# Fitting a minibinder to the helices of FliT

The site on the flagellar protein FliT, from the Telluria group, poses a mixed chemical problem. Its helices display methionines, leucines and other nonpolar side chains beside arginines and acidic residues, so a binder must cover greasy surface without stranding the charges next to it.

Target sequence: MMNHQEVLAVYATMADLTEQMVLAAQRSDWDQLVLLEQACAAHVQTLREQDTGTPMRGPQRERKIELIRQMLNADRQIRDLTMPWMAQLSKLINATGTERRVLNAYGSV

Starting binder, 79 residues: MMREFIESMEDTVDQFADILDSLKKSGNKDGIKALLFIMKLTFRRFRPIKYLFQDDDDGDLEEEIEDIANRFESLMKKV

Modelled complex:
């Protein structure tokens, strides 16, 4: 199905999407964050369906690990940016408008 | 790399639990819905990352990853 070069291209696309997610989180753009996560999840599904799982070696394996590290760093940054906001929200009842948009986006999908 | 990720996720789940408790005590239903949404988003990101690491040479981490997933699911049921 997919060769290693094609698999790496998907990993690179996902890493770029997670960097965009960091920027969206920095701006509190939760609508954009949702869309980016959905795009990333679609790419993961492609890997699950089409990647043969044949082990990568040498420079291709090193690139894969680098991309995974990049995505883990982005994920940690996103969590660090959202947790203080959620704690603040628990003390402030008035954030309902933004919450409704985010809830509707995930509730319908 | 994977060990640090697991520790970070455990901290995140602890924070979710603390925030949920605070929202329940305050009766903030909209806040609870927002927290559930963020927990689901975080859990969705956690699962794909788990698949990306399945070829890692450090095979002892699978049980720890599953424990985190169980904590997420348990916490979301409390909502």

Every structure and outcome here comes from a model's prediction, not from an experiment. Each variant is built on the best design so far and compared with it, and all mutations are in the binder.

## F37V and L52W

In helix 2, F37 rests on the target's V34, and L52 lies against the target's Y11, M14 and M71. Mutating both is expected to make little difference, so the starting design stays. The binder shifts, V37 has no lasting contact, and W52 keeps FliT's Y11 and M71 while trading M14 for I68. The patch seems able to accommodate a large, mostly nonpolar ring.

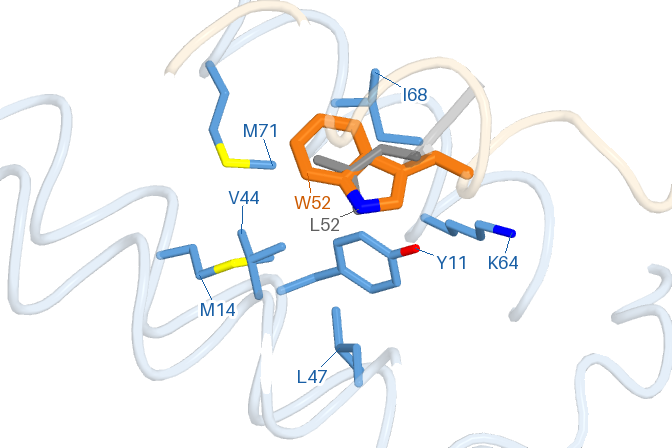
L52W near FliT's Y11, M14, I68 and M71, with the old side chain gray, the new one orange and target residues blue. These views use one predicted model apiece and draw its polar contacts as dashes; only those that persist from model to model count as bonds in the text.

## L23I and L52D

L23, in helix 1, touches the target's S90, while L52 covers the Y11, M14 and M71 patch. These mutations are expected to hurt badly and are dropped. The model cannot place the variant reliably. Burying aspartate's charge against nonpolar surface is a likely cost, though L23I may contribute.

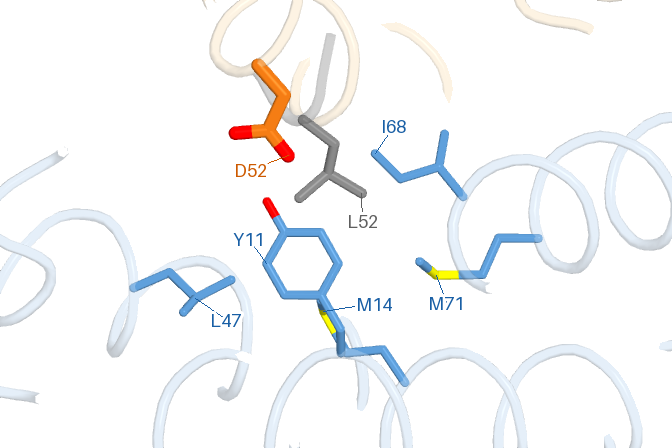
L52D laid onto the earlier design's pose, near FliT's Y11, M14 and M71.

## G31K, A34K and F37L

On helix 2, G31 grazes the target's E99, A34 grazes its L103, and F37 meets its V34. The trio is expected to hurt and is set aside. No dependable pose emerges, leaving the cause unclear, but adding lysines near a target glutamate is evidently no guarantee of a gain.

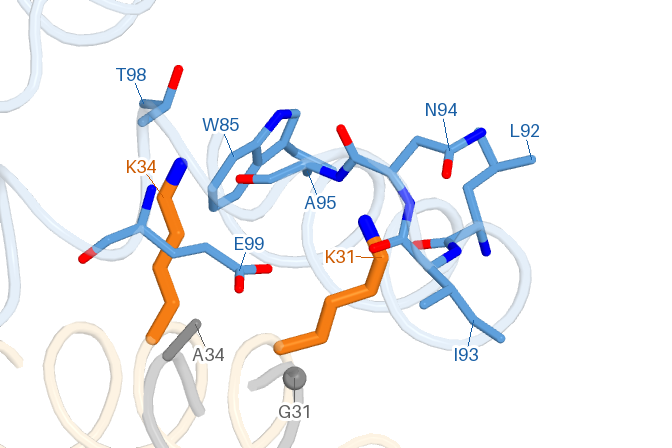
G31K and A34K laid onto the earlier design's pose, near FliT's W85, I93 and E99.

## F5I, L52Q and D55E

F5, in helix 1, lies on the target's L72. L52 occupies its nonpolar patch, and D55 just reaches the target's K64. Together the mutations are expected to hurt severely, and none is kept. The binder's placement becomes uncertain. Glutamine is uncharged but still polar, so it may suit position 52 poorly, although the other mutations could share the blame.

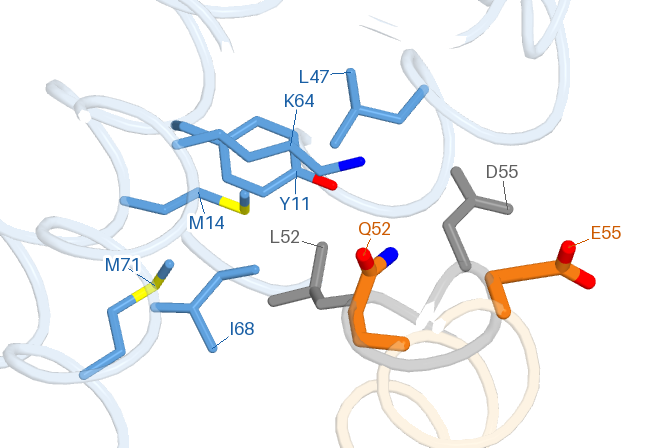
L52Q and D55E laid onto the earlier design's pose, near FliT's Y11, M14, K64 and M71.

## F16L and D57P

F16, in helix 1, leans on the target's M83, while the loop residue D57 has no regular partner on FliT. This pair is expected to hurt and is discarded. Without a trustworthy pose, reduced coverage of M83 cannot be told apart from a backbone constraint imposed by proline.

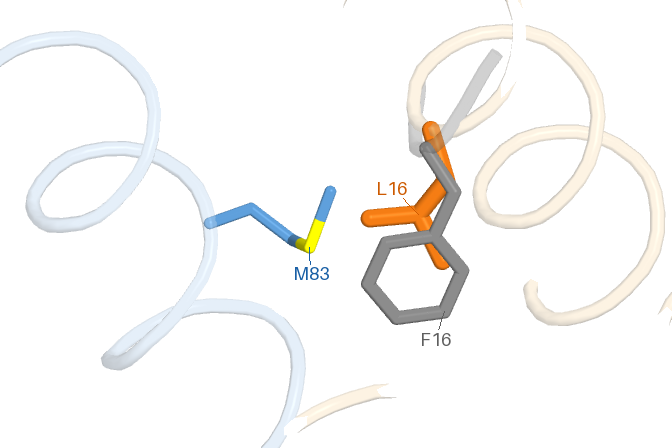
F16L laid onto the earlier design's pose, beside FliT's M83.

## M9Y and F53L

M9, in helix 1, sits against the target's R79, and F53, in helix 2, covers its I68 and L72. The variant is expected to help and becomes the best design so far. Y9 packs against FliT's R79 and D75 and hydrogen bonds to D75, while L53 only skims I68. The binder's R45 also gains a salt bridge to the target's E37. Tyrosine plausibly suits this spot because it offers a flat face to the arginine and a hydroxyl to the aspartate, though its effect is not isolated.

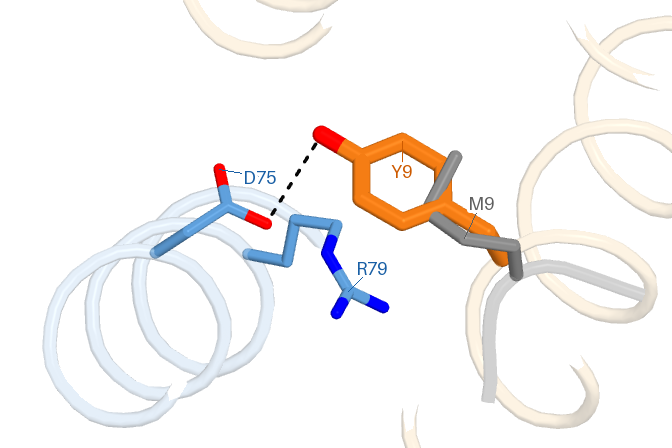
M9Y beside FliT's D75 and R79.

## F5Y and L23F

In the updated design, F5 contacts the target's L72 and L23 its I93. Enlarging both is expected to hurt, so neither mutation stays. Y5 retains L72 and hydrogen bonds to FliT's D75, and F23 meets its M86 and S90. However, the binder's R45 loses its bridge to the target's E37. A new hydrogen bond may not repay disturbances elsewhere.

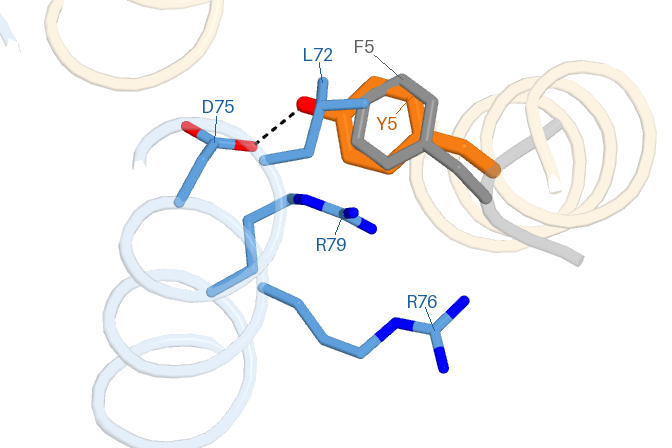
F5Y among FliT's L72, D75, R76 and R79.

## Y9A and T12F

Y9 hydrogen bonds to the target's D75 and lies along R79. T12, a turn away, hydrogen bonds to that arginine and touches the target's M83. Replacing both is expected to hurt, and the variant is dropped. A9 hardly reaches R79, while F12 spreads over FliT's R79, M83 and M86. Both hydrogen bonds disappear, as does one from the binder's S8, suggesting that nonpolar bulk is a poor substitute for this network.

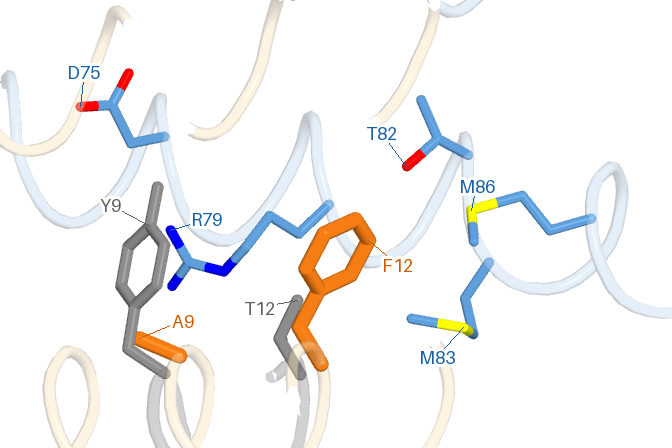
T12F and Y9A near FliT's D75, R79, M83 and M86.

## A34Q and L35F

Neither A34 nor L35, neighbors on helix 2, holds a consistent target contact in the best design so far. The larger pair is expected to hurt and is not retained. Q34 brushes FliT's W85 and L89, and F35 reaches M86, but the binder's R45 again loses its bridge to the target's E37. That loss may outweigh the added packing.

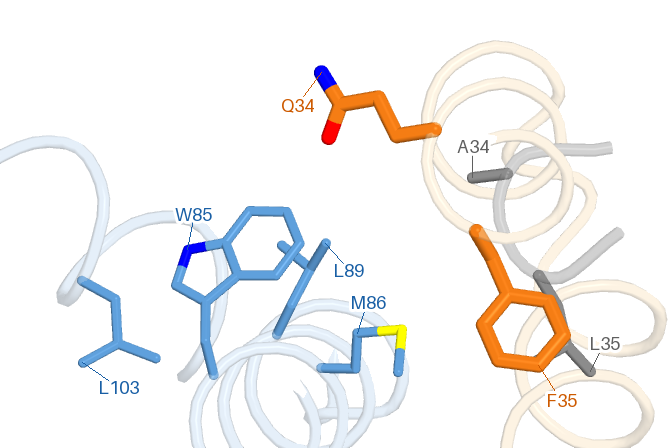
A34Q and L35F near FliT's W85, M86 and L89.

## F5Y and Y9D

F5 rests on the target's L72, and Y9 engages its D75 and R79. A large setback is predicted: the pair is expected to hurt and is discarded. No convincing pose is found. Aspartate at position 9 might attract R79, but it removes the ring and probably repels D75. F5Y, also part of an earlier unfavorable variant, may add to the damage.

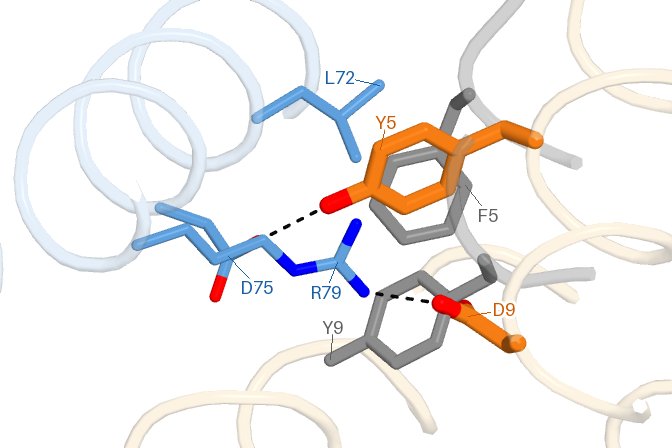
F5Y and Y9D near FliT's L72, D75 and R79.

## R45K, L52Y and L53Y

R45, in helix 2, bridges the target's E37 and D75 and packs against its M21 and I78. L52 fills the nonpolar patch, and L53 skims the target's I68. This combination is expected to hurt greatly and goes no further. The model settles on no clear arrangement. Lysine keeps the charge but may not span both acids as arginine's broad tip can, and the tyrosines may bury unpaired hydroxyls.

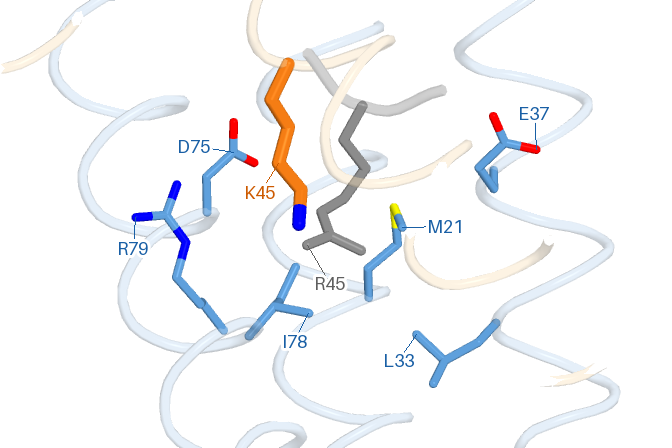
R45K among FliT's M21, E37, D75 and I78.

## L23E and L35M

L23 touches the target's I93, while L35 has no persistent partner. The mutations are expected neither to help nor to hurt appreciably, and are left behind. The binder moves, E23 has no stable contact, and M35 finds FliT's M86. The binder's K33 gains a salt bridge to the target's E99 as R45 loses its bridge to E37, so gains and losses may cancel.

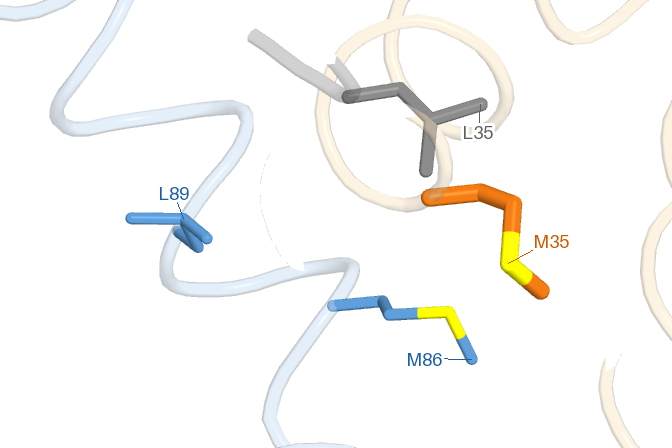
L35M near FliT's M86 and L89.

## S26A and I49L

S26, in helix 1, is at the edge of the target's I93. I49, in helix 2, contacts its L72 and D75. This modest chemical change is expected to help greatly, giving a new best design so far. A26 only grazes FliT's N94, but L49 adds M71 to the old contacts. The binder's M1, P48 and L53 also gain packing. Leucine branches farther from the backbone than isoleucine and may fit more snugly. Both new residues also favor helices, so either could contribute.

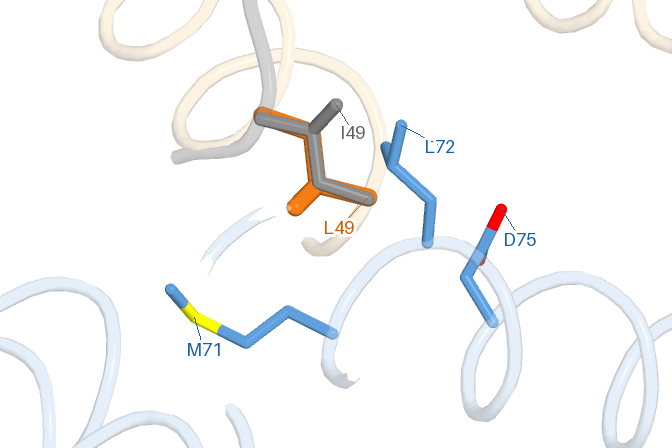
I49L against FliT's M71, L72 and D75.

## V13I and D56F

V13, in helix 1, makes no sustained target contact, whereas D56, in helix 2, forms salt bridges with FliT's R61 and K64. The expected effect is roughly neutral, and neither mutation is adopted. I13 stays out of contact, and F56 settles on the target's I65 and I68 as the binder shifts. New packing appears to offset the lost bridges and contacts elsewhere.

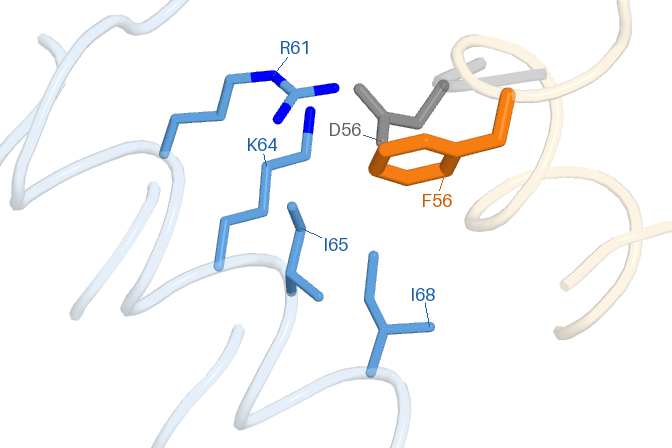
D56F near FliT's R61, K64, I65 and I68.

## A34N, P48I and Y51F

Along helix 2, A34 lightly touches the target's M86 and L103, P48 sits on its A41 and V44, and Y51 lies against its V44 and R48. The three mutations are expected to help and are carried forward together. In a shifted pose, N34 meets FliT's L89, I48 keeps the proline's partners, and F51 adds L47. The binder's S8 and R45 gain hydrogen bonds to the target's R76 and T18, respectively. Removing proline may steady the helix, and phenylalanine may suit the nonpolar surroundings, but the credit cannot be divided.

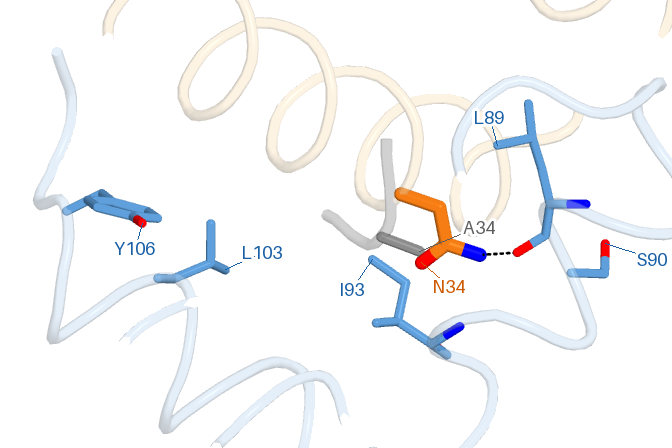
A34N near FliT's L89, S90, I93 and Y106.

## M1I and L52A

The terminal M1 lies across the target's I68, R69 and L72, and L52 still covers its Y11, M14 and M71. The mutations are expected to hurt, so both original residues remain. I1 loses FliT's I68, while A52 touches I68 but none of leucine's partners. The binder's R44 also loses a salt bridge to the target's E37. Alanine is probably too small for the patch, though M1I may matter too.

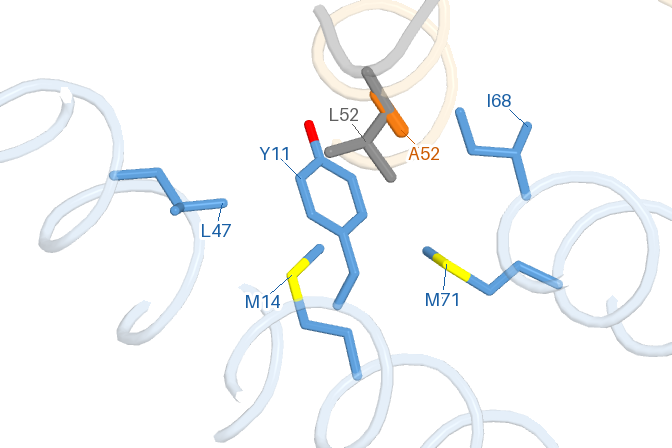
L52A near FliT's Y11, M14, I68 and M71.

## N34A and D56F

N34 contacts the target's L89, and D56 now lacks a steady partner. Little change is expected from this pair, and the best design so far stands. A34 loses the contact, while F56 again covers FliT's I65 and I68. Unless these effects cancel, N34 probably contributed less to the earlier gain than the mutations at 48 and 51.

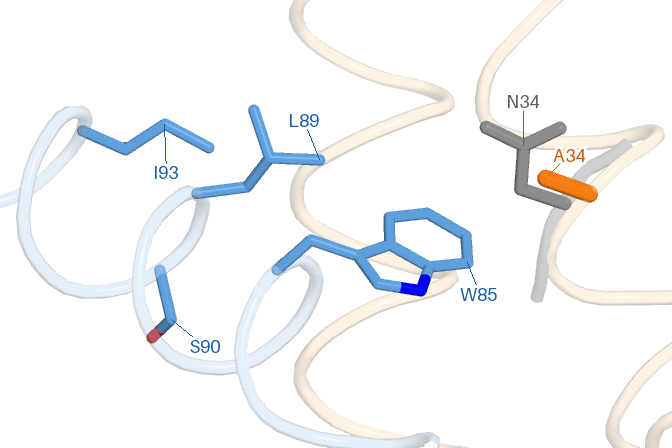
N34A near FliT's W85, L89, S90 and I93.

## What the predictions favor against FliT

The best design overall carries M9Y, S26A, A34N, P48I, I49L, Y51F and F53L. It is expected to be far better than the start, and its interface is modelled with confidence.

Final sequence: MMREFIESYEDTVDQFADILDSLKKAGNKDGIKNLLFIMKLTFRRFRILKFLLQDDDDGDLEEEIEDIANRFESLMKKV

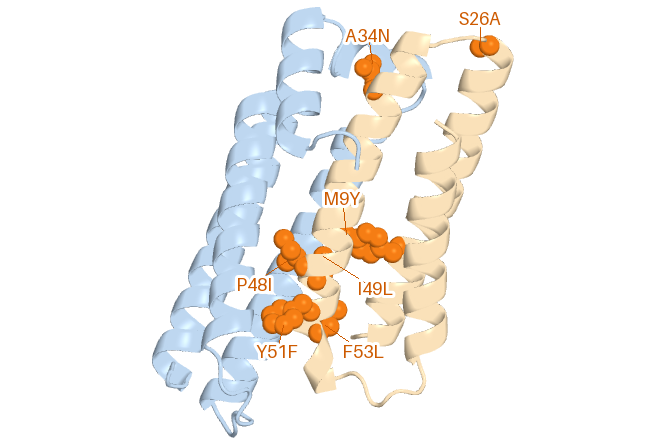
The whole final complex, with FliT pale blue, the binder pale orange and side chains that differ from the start as orange spheres.

The predictions favor a nonpolar face on binder helix 2. I48 and F51 cover the target's V44 and its neighbors, L49 and L53 meet its L72, and L52 fills the patch formed by its Y11, M14 and M71. Position 52 appears to need substantial nonpolar bulk: tryptophan is tolerated, while variants with aspartate, glutamine, tyrosine or alanine fare worse, always alongside other mutations. On helix 1, F5 and F16 cover FliT's L72 and M83.

The target's charges call for well-placed polar partners. The favored binder has tyrosine at 9 to bond with FliT's D75, small hydroxyl side chains at 8 and 12 for its R79, and arginines at 44 and 45 for its E37 and D75, respectively. Binder positions 34 and 56 seem less decisive. The predictions argue against putting polar groups into the nonpolar patch, placing an acid beside the target's D75, or adding bulk at the expense of the hydrogen bonds around its R79.